An aspartate just past the end of a β-strand marked the binding site, offering both a negative charge and a backbone free to form hydrogen bonds. It belonged to the target, a glycosyltransferase subfamily 4-like N-terminal domain-containing protein from a Marinimicrobia bacterium.

Target sequence: MRKGLKELKTGIIVKWFKLGHKLSNPNFTGSISKNGSGIRSALIIFPEGRDNSRIARYFLKSIYANGQAEIDFLMKKSLYHTFQGSLPERVKIYDEQDFNWFNLPKLGFAERIFDREYDAVVDMHPFFNLASAYLTSLSGAPIRVGFASRFSENFFNVQIDSSKSEFLERSYLAVQKLLNI

Starting minibinder, 71 residues: MEEEEEEVLEKLELEVEGKKYTVYEAKSRFPNSILYIVQREDGTPAERLRVSKSISKELSLEILRALLEAL

Predicted structure:
Amino acid sequence: MRKGLKELKTGIIVKWFKLGHKLSNPNFTGSISKNGSGIRSALIIFPEGRDNSRIARYFLKSIYANGQAEIDFLMKKSLYHTFQGSLPERVKIYDEQDFNWFNLPKLGFAERIFDREYDAVVDMHPFFNLASAYLTSLSGAPIRVGFASRFSENFFNVQIDSSKSEFLERSYLAVQKLLNI
Amino acid sequence: MEEEEEEVLEKLELEVEGKKYTVYEAKSRFPNSILYIVQREDGTPAERLRVSKSISKELSLEILRALLEAL
């Protein structure tokens, strides 16, 4: 019952967004290639859950070894505490107080997260998460990346379909390649 | 979960890091999106990408190149 109510609530919220035209959809005019303007700044939204966070931790090490773009990370406070000694320098933290009654990000939270312009925002949740998807849509970033799902096209303009694919690790490596242009 | 039988609109070849891929541009079940289906030379699946029609074909191919470089 609670699961079905949550899915219905999500559908209503998504319909409301479409009617209100609240989603930004700026066109990206730059190039991702090594020789173009590329992605110079990005925000990566970390997934929750132990298994997903272990894979993401590996991804973090790779980014620091090769990073040319300015990469900021967004992660839950409880996850942040698990990174003892390997903490990214550019980490923004959230907890339950940053969301309203509908489990949507408050505007003050969005303003704190998007205190700079990002060329790309990447939602690394492997399954649709309304809160992170909505936050991504508020970013104004011309490239908004997420995994393909029932609701994903409403929030992301680039959707990676991992449903038939190999390991989640490969999708994270693909994000690294996308950002390390 | 989701069954997406796509009408293939165009077929093209892409070479990334010396490897050849076949890229199928297909009509997505979502009217404002384009689906790219990528196969390796041996026919095995390499990548799938769905993009908004507001994303140019040139940018879409650059994204595909980056994804394929991760393989």
């Amino acid at each position: 019952m609670r699961k079905g109510l949550k899915e219905l609530k999500t559908g209503i919220i998504v319909k409301w967004f479409k009617l209100g035209h609240k989603l930004s959809n700026p066109n990206f005019t730059g190039s991702i290639s090594k020789n173009g303007s590329g992605i110079r700044s990005a925000l990566i939204i970390f997934p929750e859950g132990r298994d997903n966070s272990r894979i993401a931790r590996y991804f973090l090490k790779s980014i620091y070894a090769n990073g040319q773009a300015e990469i900021d990370f967004l992660m839950k406070k409880s996850l942040y505490h698990t990174f003892q000694g390997s903490l990214p320098e550019r980490v923004k933290i959230y907890d339950e107080q940053d969301f309203n009654w509908f489990n949507l990000p408050k505007l003050g939270f969005a303003e704190r997260i998007f205190d700079r312009e990002y060329d790309a925002v990447v939602d690394m949740h492997p399954f649709f998460n309304l809160a992170s998807a909505y936050l991504t849509s508020l970013s104004g970033a011309p490239i908004r990346v997420g995994f393909a799902s029932r609701f994903s096209e409403n929030f992301f303009n680039v959707q990676i379909d991992s449903s038939k694919s190999e390991f989640l690790e490969r999708s994270y490596l693909a994000v690294q390649k996308l950002l390390n242009i | 979960m989701e069954e997406e039988e796509e009408e293939v609109l165009e077929k093209l070849e892409l070479e990334v890091e010396g490897k050849k891929y076949t890229v199928y541009e297909a009509k997505s079940r979502f009217p404002n999106s384009i689906l790219y289906i990528v196969q390796r030379e041996d026919g095995t699946p390499a990548e799938r990408l769905r993009v908004s029609k507001s994303i140019s074909k040139e940018l879409s191919l650059e994204i595909l190149r980056a994804l394929l470089e991760a393989l």

Structures and outcomes were computed rather than measured, with each swap's effect inferred from how a prediction model rated the interface.

In the starting complex, R48, R50 and S52 on the binder's fourth strand paired backbone to backbone with that aspartate, D161, and with target Q159 and N157. The binder's helix lay across target F28, I32, V158 and the helical stretch from R170 to L178. Each variant was built on, and compared with, the best design so far, called the template. All swaps were in the binder.

## Variant 1: L49E

L49, on the pairing strand, rested against target I160. With L49E, computed binding went down sharply. The binder could no longer be placed reliably, probably because a charged carboxylate was a poor partner for this nonpolar spot.

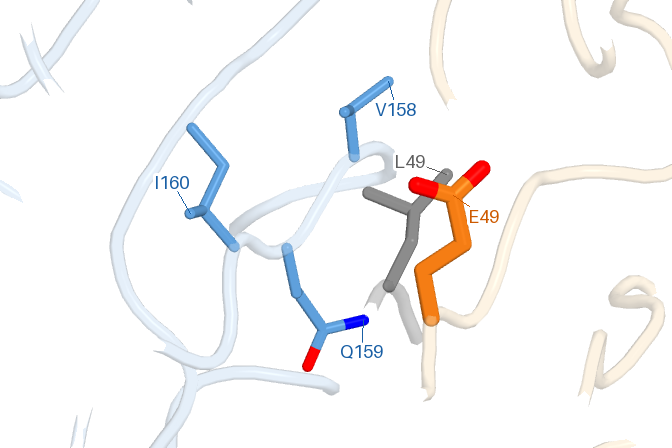
L49E beside target V158, Q159 and I160, with the old side chain in gray, the new one in orange and target residues in blue. Only one of the repeated predictions is pictured each time, with dashes for its possible hydrogen bonds; the text goes by what most predictions agree on, which may be fewer bonds.

## Variant 2: S33K

S33K replaced a third-strand serine that hydrogen-bonded to target E153. The variant scored about level with the template and was not kept. In a shifted pose, the lysine bonded to the backbone of target E153 and F156, apparently an even trade of polar contacts.

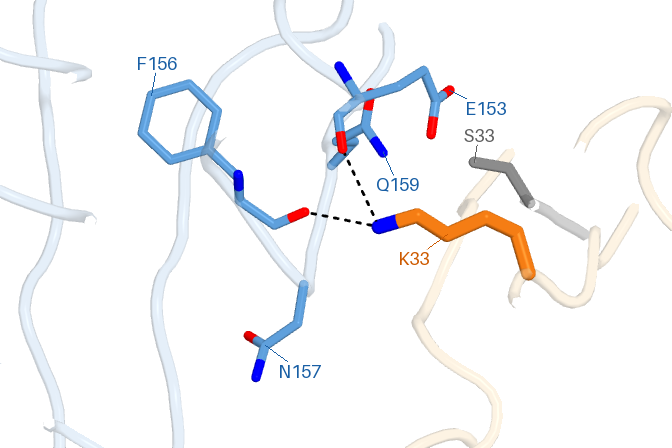
S33K with target E153, F156, N157 and Q159.

## Variant 3: A70Q

A70Q lengthened a helix residue that sat against target L173 and A174. Predicted binding hardly changed, and the template stayed. The glutamine found no lasting partner, and the binder moved, losing contacts with target I160, K177 and R170. A new backbone hydrogen bond between binder L67 and target K177 may have compensated.

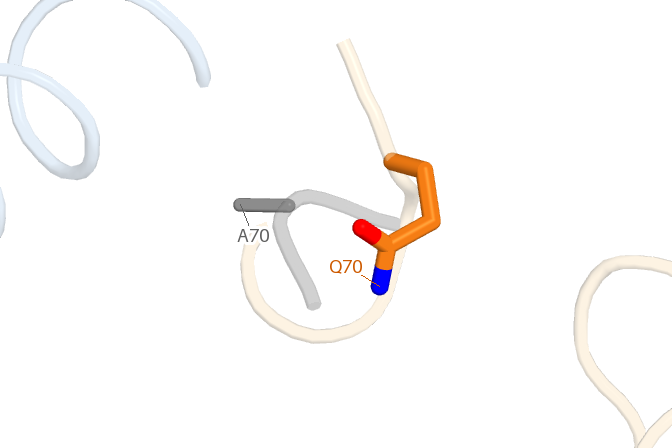
A70Q, with the old binder laid onto the new pose.

## Variant 4: I55S

I55, in the loop after the pairing strand, leaned on target N157. The I55S variant was predicted to bind far more weakly. No dependable pose emerged, suggesting that serine lacked the nonpolar bulk needed to seat this loop.

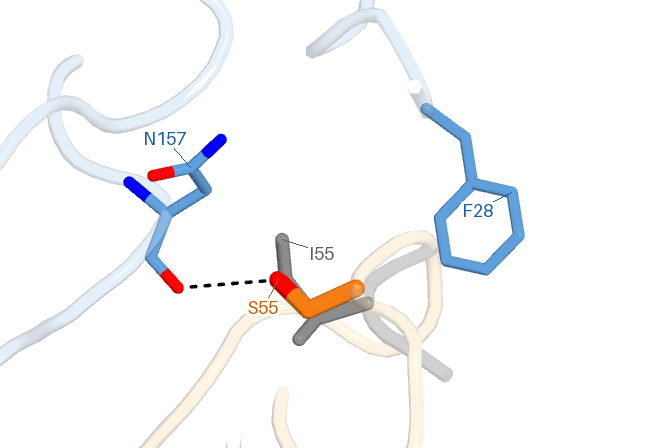
I55S near target F28 and N157.

## Variant 5: L49Y/I55K

L49Y/I55K changed the residues touching target I160 and N157, respectively. The pair was computed to be unfavorable. The pose shifted, with the tyrosine reaching target L178 and the lysine only grazing target N27. Contacts formed with target S149, R150 and K164, but binder I63 and L67 left target V158 and A174. Displacing the helix may have been costly, though neither swap could be blamed alone.

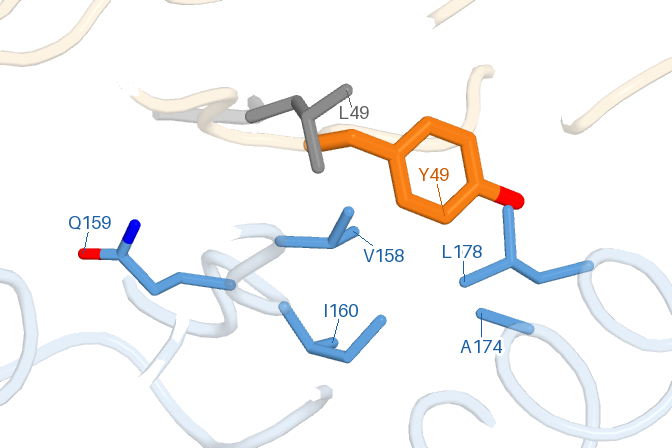
L49Y among target V158, Q159, I160, A174 and L178.

## Variant 6: L49F/S54A

L49F/S54A altered the leucine against target I160 and a loop serine that brushed target N27. This variant scored below the template. The alanine settled against N27 and binder R50 gained a salt bridge to target D161, but the phenylalanine only skimmed target Q159, I160 and D161. The ring perhaps fitted less well than leucine, although its effect was not isolated.

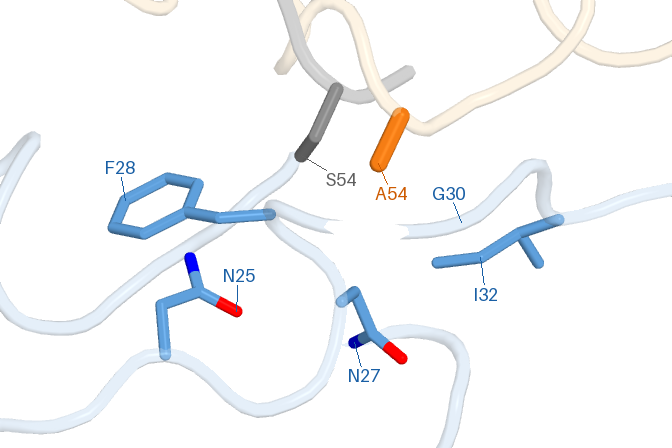
S54A near target N25, N27, F28, G30 and I32.

## Variant 7: R48Y/L49S

R48Y/L49S replaced the arginine salt-bridged to target D161 and the leucine on target I160. Together the swaps were predicted to diminish binding greatly. The model found no convincing placement, plausibly because the strand had lost a charge pair and a nonpolar contact at once.

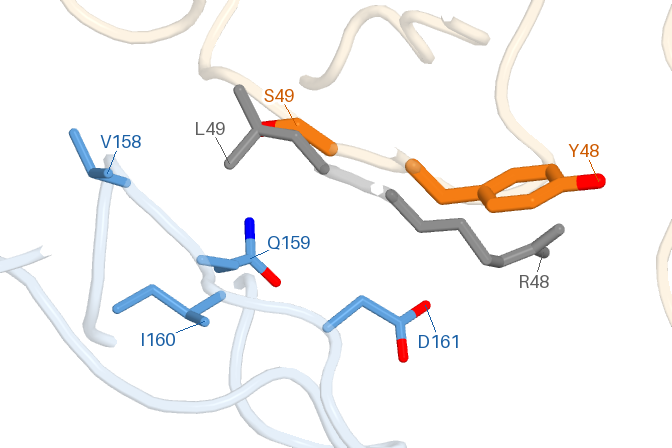
R48Y/L49S opposite target V158, Q159, I160 and D161.

## Variant 8: L49Q/R50T

L49Q/R50T changed the leucine on target I160 and the arginine paired with target Q159. Computed binding went down. In an altered pose, the glutamine bonded to the backbone of Q159, which the threonine scarcely reached. Binder R48 and L71 no longer lay against target D161 and R170. Either swap, or both, may have loosened the strand pairing.

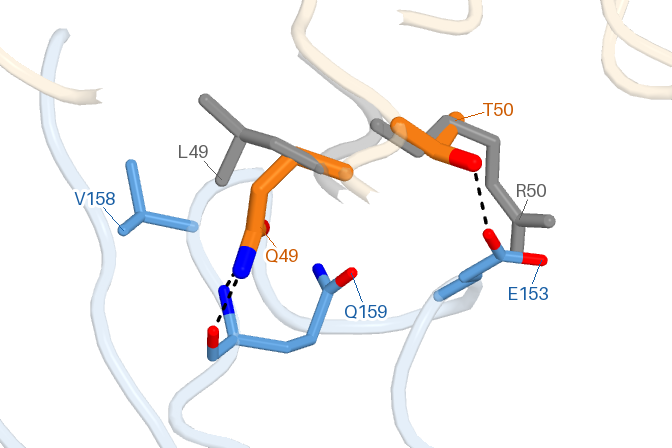
L49Q/R50T near target E153, V158 and Q159, with the old binder laid onto the new pose.

## Variant 9: S33R

S33R put arginine in place of the serine bonded to target E153. The swap was computed to be roughly neutral and was set aside. A salt bridge to E153 formed, while binder L49 lost its packing against target I160. As with lysine, a positive charge here seemed to bring no net benefit.

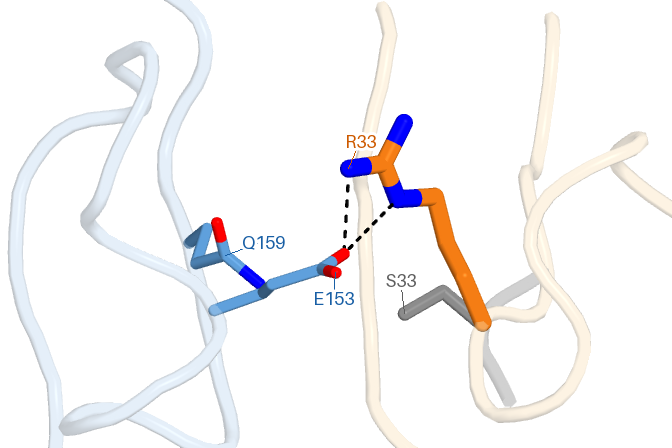
S33R with target E153 and Q159.

## Variant 10: M1S/S54T

M1S/S54T changed the first residue, which had no stable target contact, and the loop serine that lightly touched target N27. The variant was predicted to bind more tightly and became the template. Neither new residue held a steady contact with the target, so the contacts did not explain the gain.

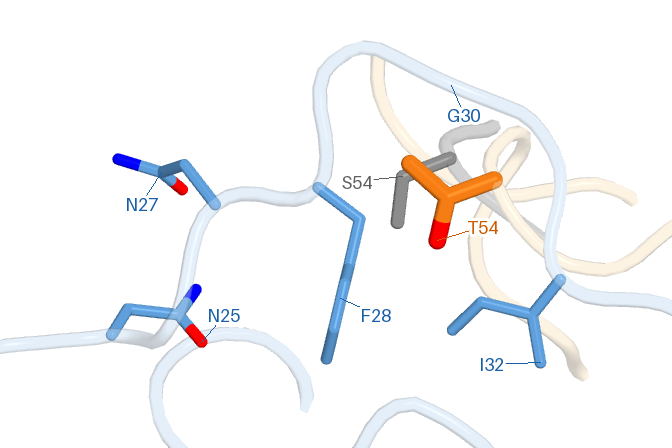
S54T near target N25, N27, F28, G30 and I32.

## Variant 11: L49A/E69W

In the new template, L49 only brushed target V158 and Q159, while helix residue E69 lay against target K177. L49A/E69W scored far below it. The tryptophan stayed on K177, the alanine made glancing contact with target Q159 and D161, and binder S33 lost its hydrogen bond to target E153. Earlier variants made the missing leucine a likely cause, but the tryptophan could have contributed.

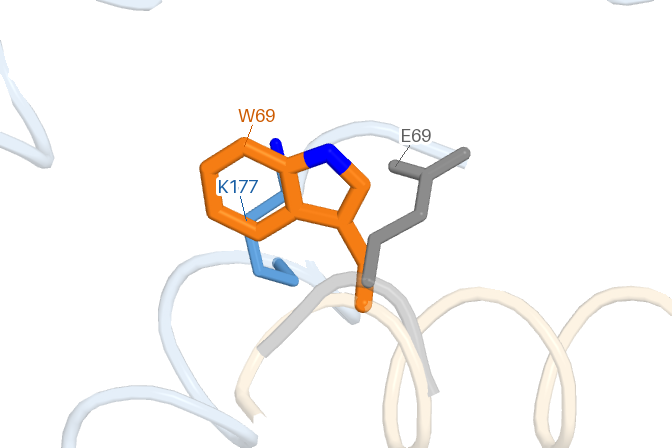
E69W beside target K177.

## Variant 12: I55Q

I55Q placed a polar amide where isoleucine had pressed on target N157. The swap was computed to be strongly unfavorable. The glutamine only grazed target N27, N157 and V158. Despite some gains elsewhere, binder R48 lost its backbone bond to target D161, and binder S52 and E69 lost packing contacts. As with serine, a polar side chain seemed unable to steady the end of the strand.

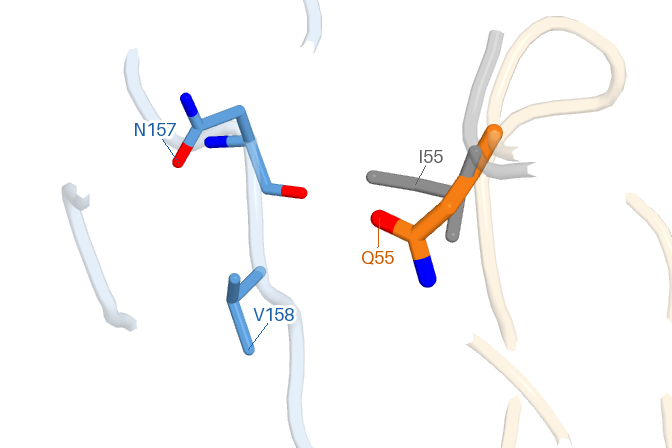
I55Q near target N157 and V158, with the old binder laid onto the new pose.

## Variant 13: A66D

A66, on the helix, sat against target K177. With A66D, the binder was predicted to bind more weakly. The aspartate still touched K177 but formed no salt bridge, so the cost of shielding its charge from water probably went unpaid.

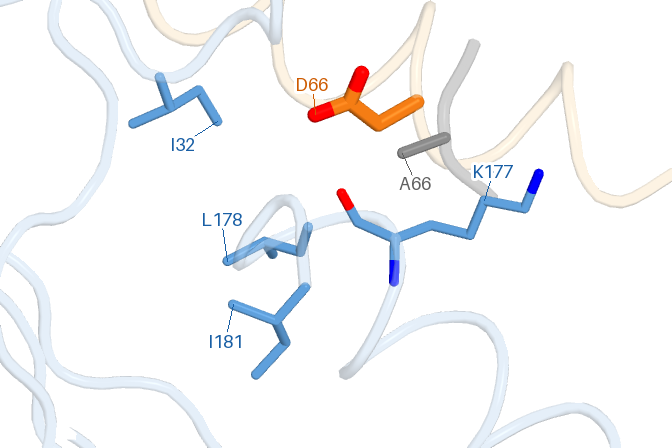
A66D among target I32, K177, L178 and I181.

## Variant 14: E62R

E62R reversed the charge of a helix residue that just reached target I181. Computed binding went up, and the swap was carried forward. The arginine hydrogen-bonded to the backbone of I181, while binder V51 and L59 gained packing against target V158 and I143. Because I181 ended the target chain, a positive hydrogen-bond donor probably suited its backbone oxygens better than glutamate did.

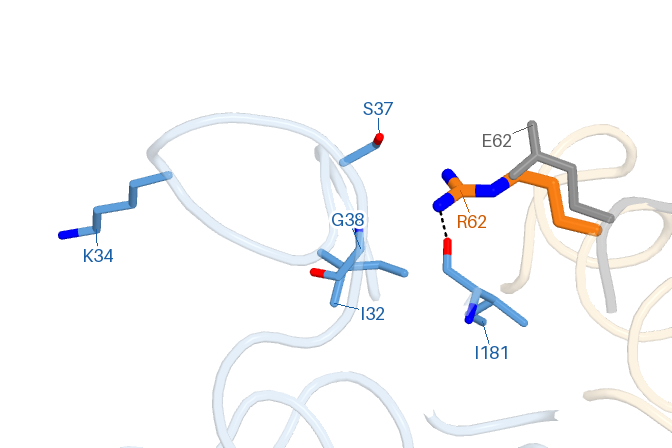
E62R with target I32, K34, S37, G38 and I181.

## Variant 15: R62I/A66R

R62I/A66R replaced the arginine bonded to target I181 and the alanine against target K177. The pair was predicted to diminish binding severely. The isoleucine barely met target I32 and I181. The new arginine bonded to the backbone of target K34 and lay against target K177, L178 and I181, and binder I63 gained contact with L178. The lost bond at position 62, crowding at 66, or both may have outweighed these additions.

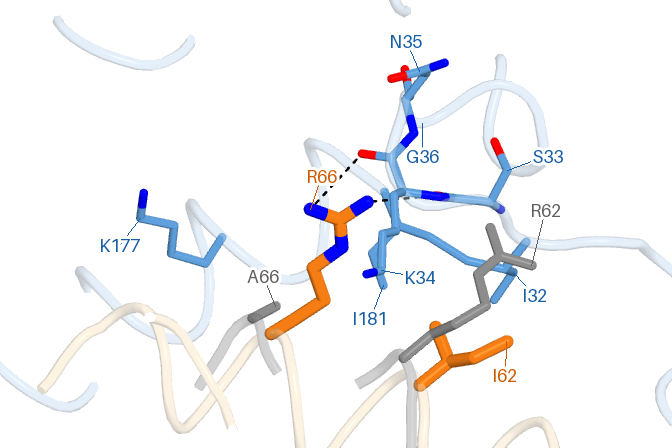
R62I/A66R near target I32, K34, K177 and I181.

## Variant 16: R48K

R48 held target D161 through backbone pairing, packing and a salt bridge. R48K was predicted to boost binding, and this variant became the template. The lysine kept the pairing and packing but not the salt bridge, and binder L59 lost contact with target I143. The salt bridge thus appeared dispensable, though the contacts gave no clear reason for the improvement.

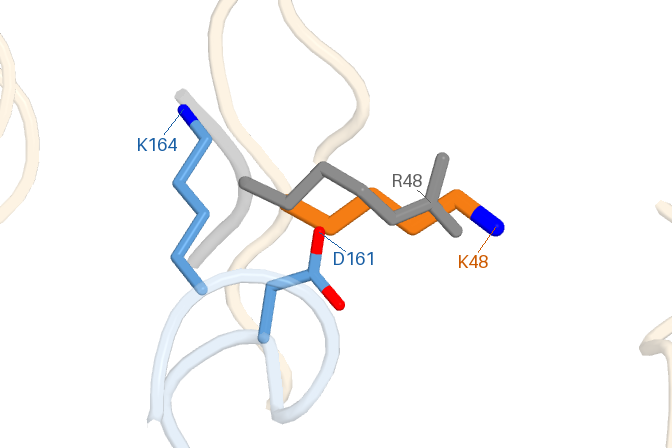
R48K beside target D161 and K164.

## Variant 17: L59F

L59F enlarged the helix leucine that rested on target F28. Computed binding went down steeply. The phenylalanine met target I32 and I143 instead, while binder S33 and I63 gained contacts with target E153 and L178. These gains apparently could not replace the fit of leucine against F28.

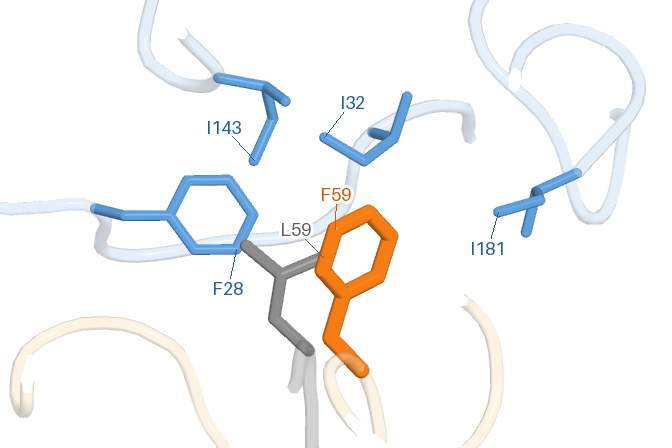
L59F among target F28, I32, I143 and I181.

## The final design and the site

The best design was variant 16, carrying M1S/R48K/S54T/E62R. It scored far above the start, and its interface was predicted with confidence.

Final sequence: SEEEEEEVLEKLELEVEGKKYTVYEAKSRFPNSILYIVQREDGTPAEKLRVSKTISKELSLRILRALLEAL

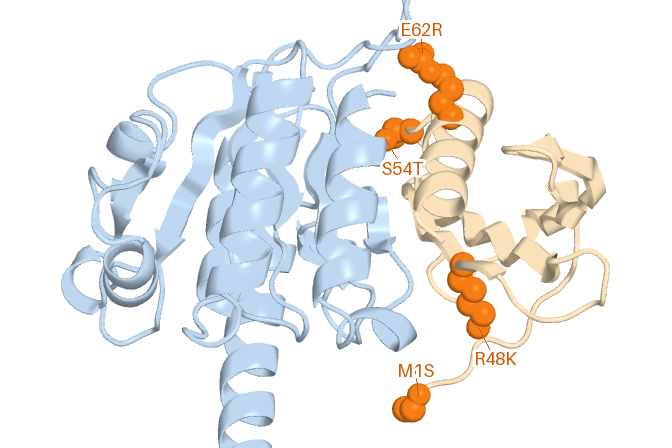
The final complex, with the target in pale blue, the binder in pale orange and side chains that differ from the start as orange spheres.

The predictions favored a binder strand whose positions 48, 50 and 52 paired with the backbone of target D161, Q159 and N157. Lysine was preferred to arginine at 48, and neighboring binder E47 formed a salt bridge with target K164. Nonpolar, branched side chains were favored at 49 and 55: every variant that replaced L49 or I55 scored lower, although many carried a second swap and L49 was not a firm contact in the final model.

On the binder's helix, the predictions favored leucine at 59 against target F28, arginine at 62 reaching the backbone of target I181, and a small alanine at 66 beside target K177. Binder I63 and L67, never varied, covered target V158, I160 and A174. Positions 33 and 70 tolerated the polar swaps tried, without gain. The changes to avoid, by these predictions, were a negative charge at 49 or 66, a polar residue at 55 and a phenylalanine ring at 59.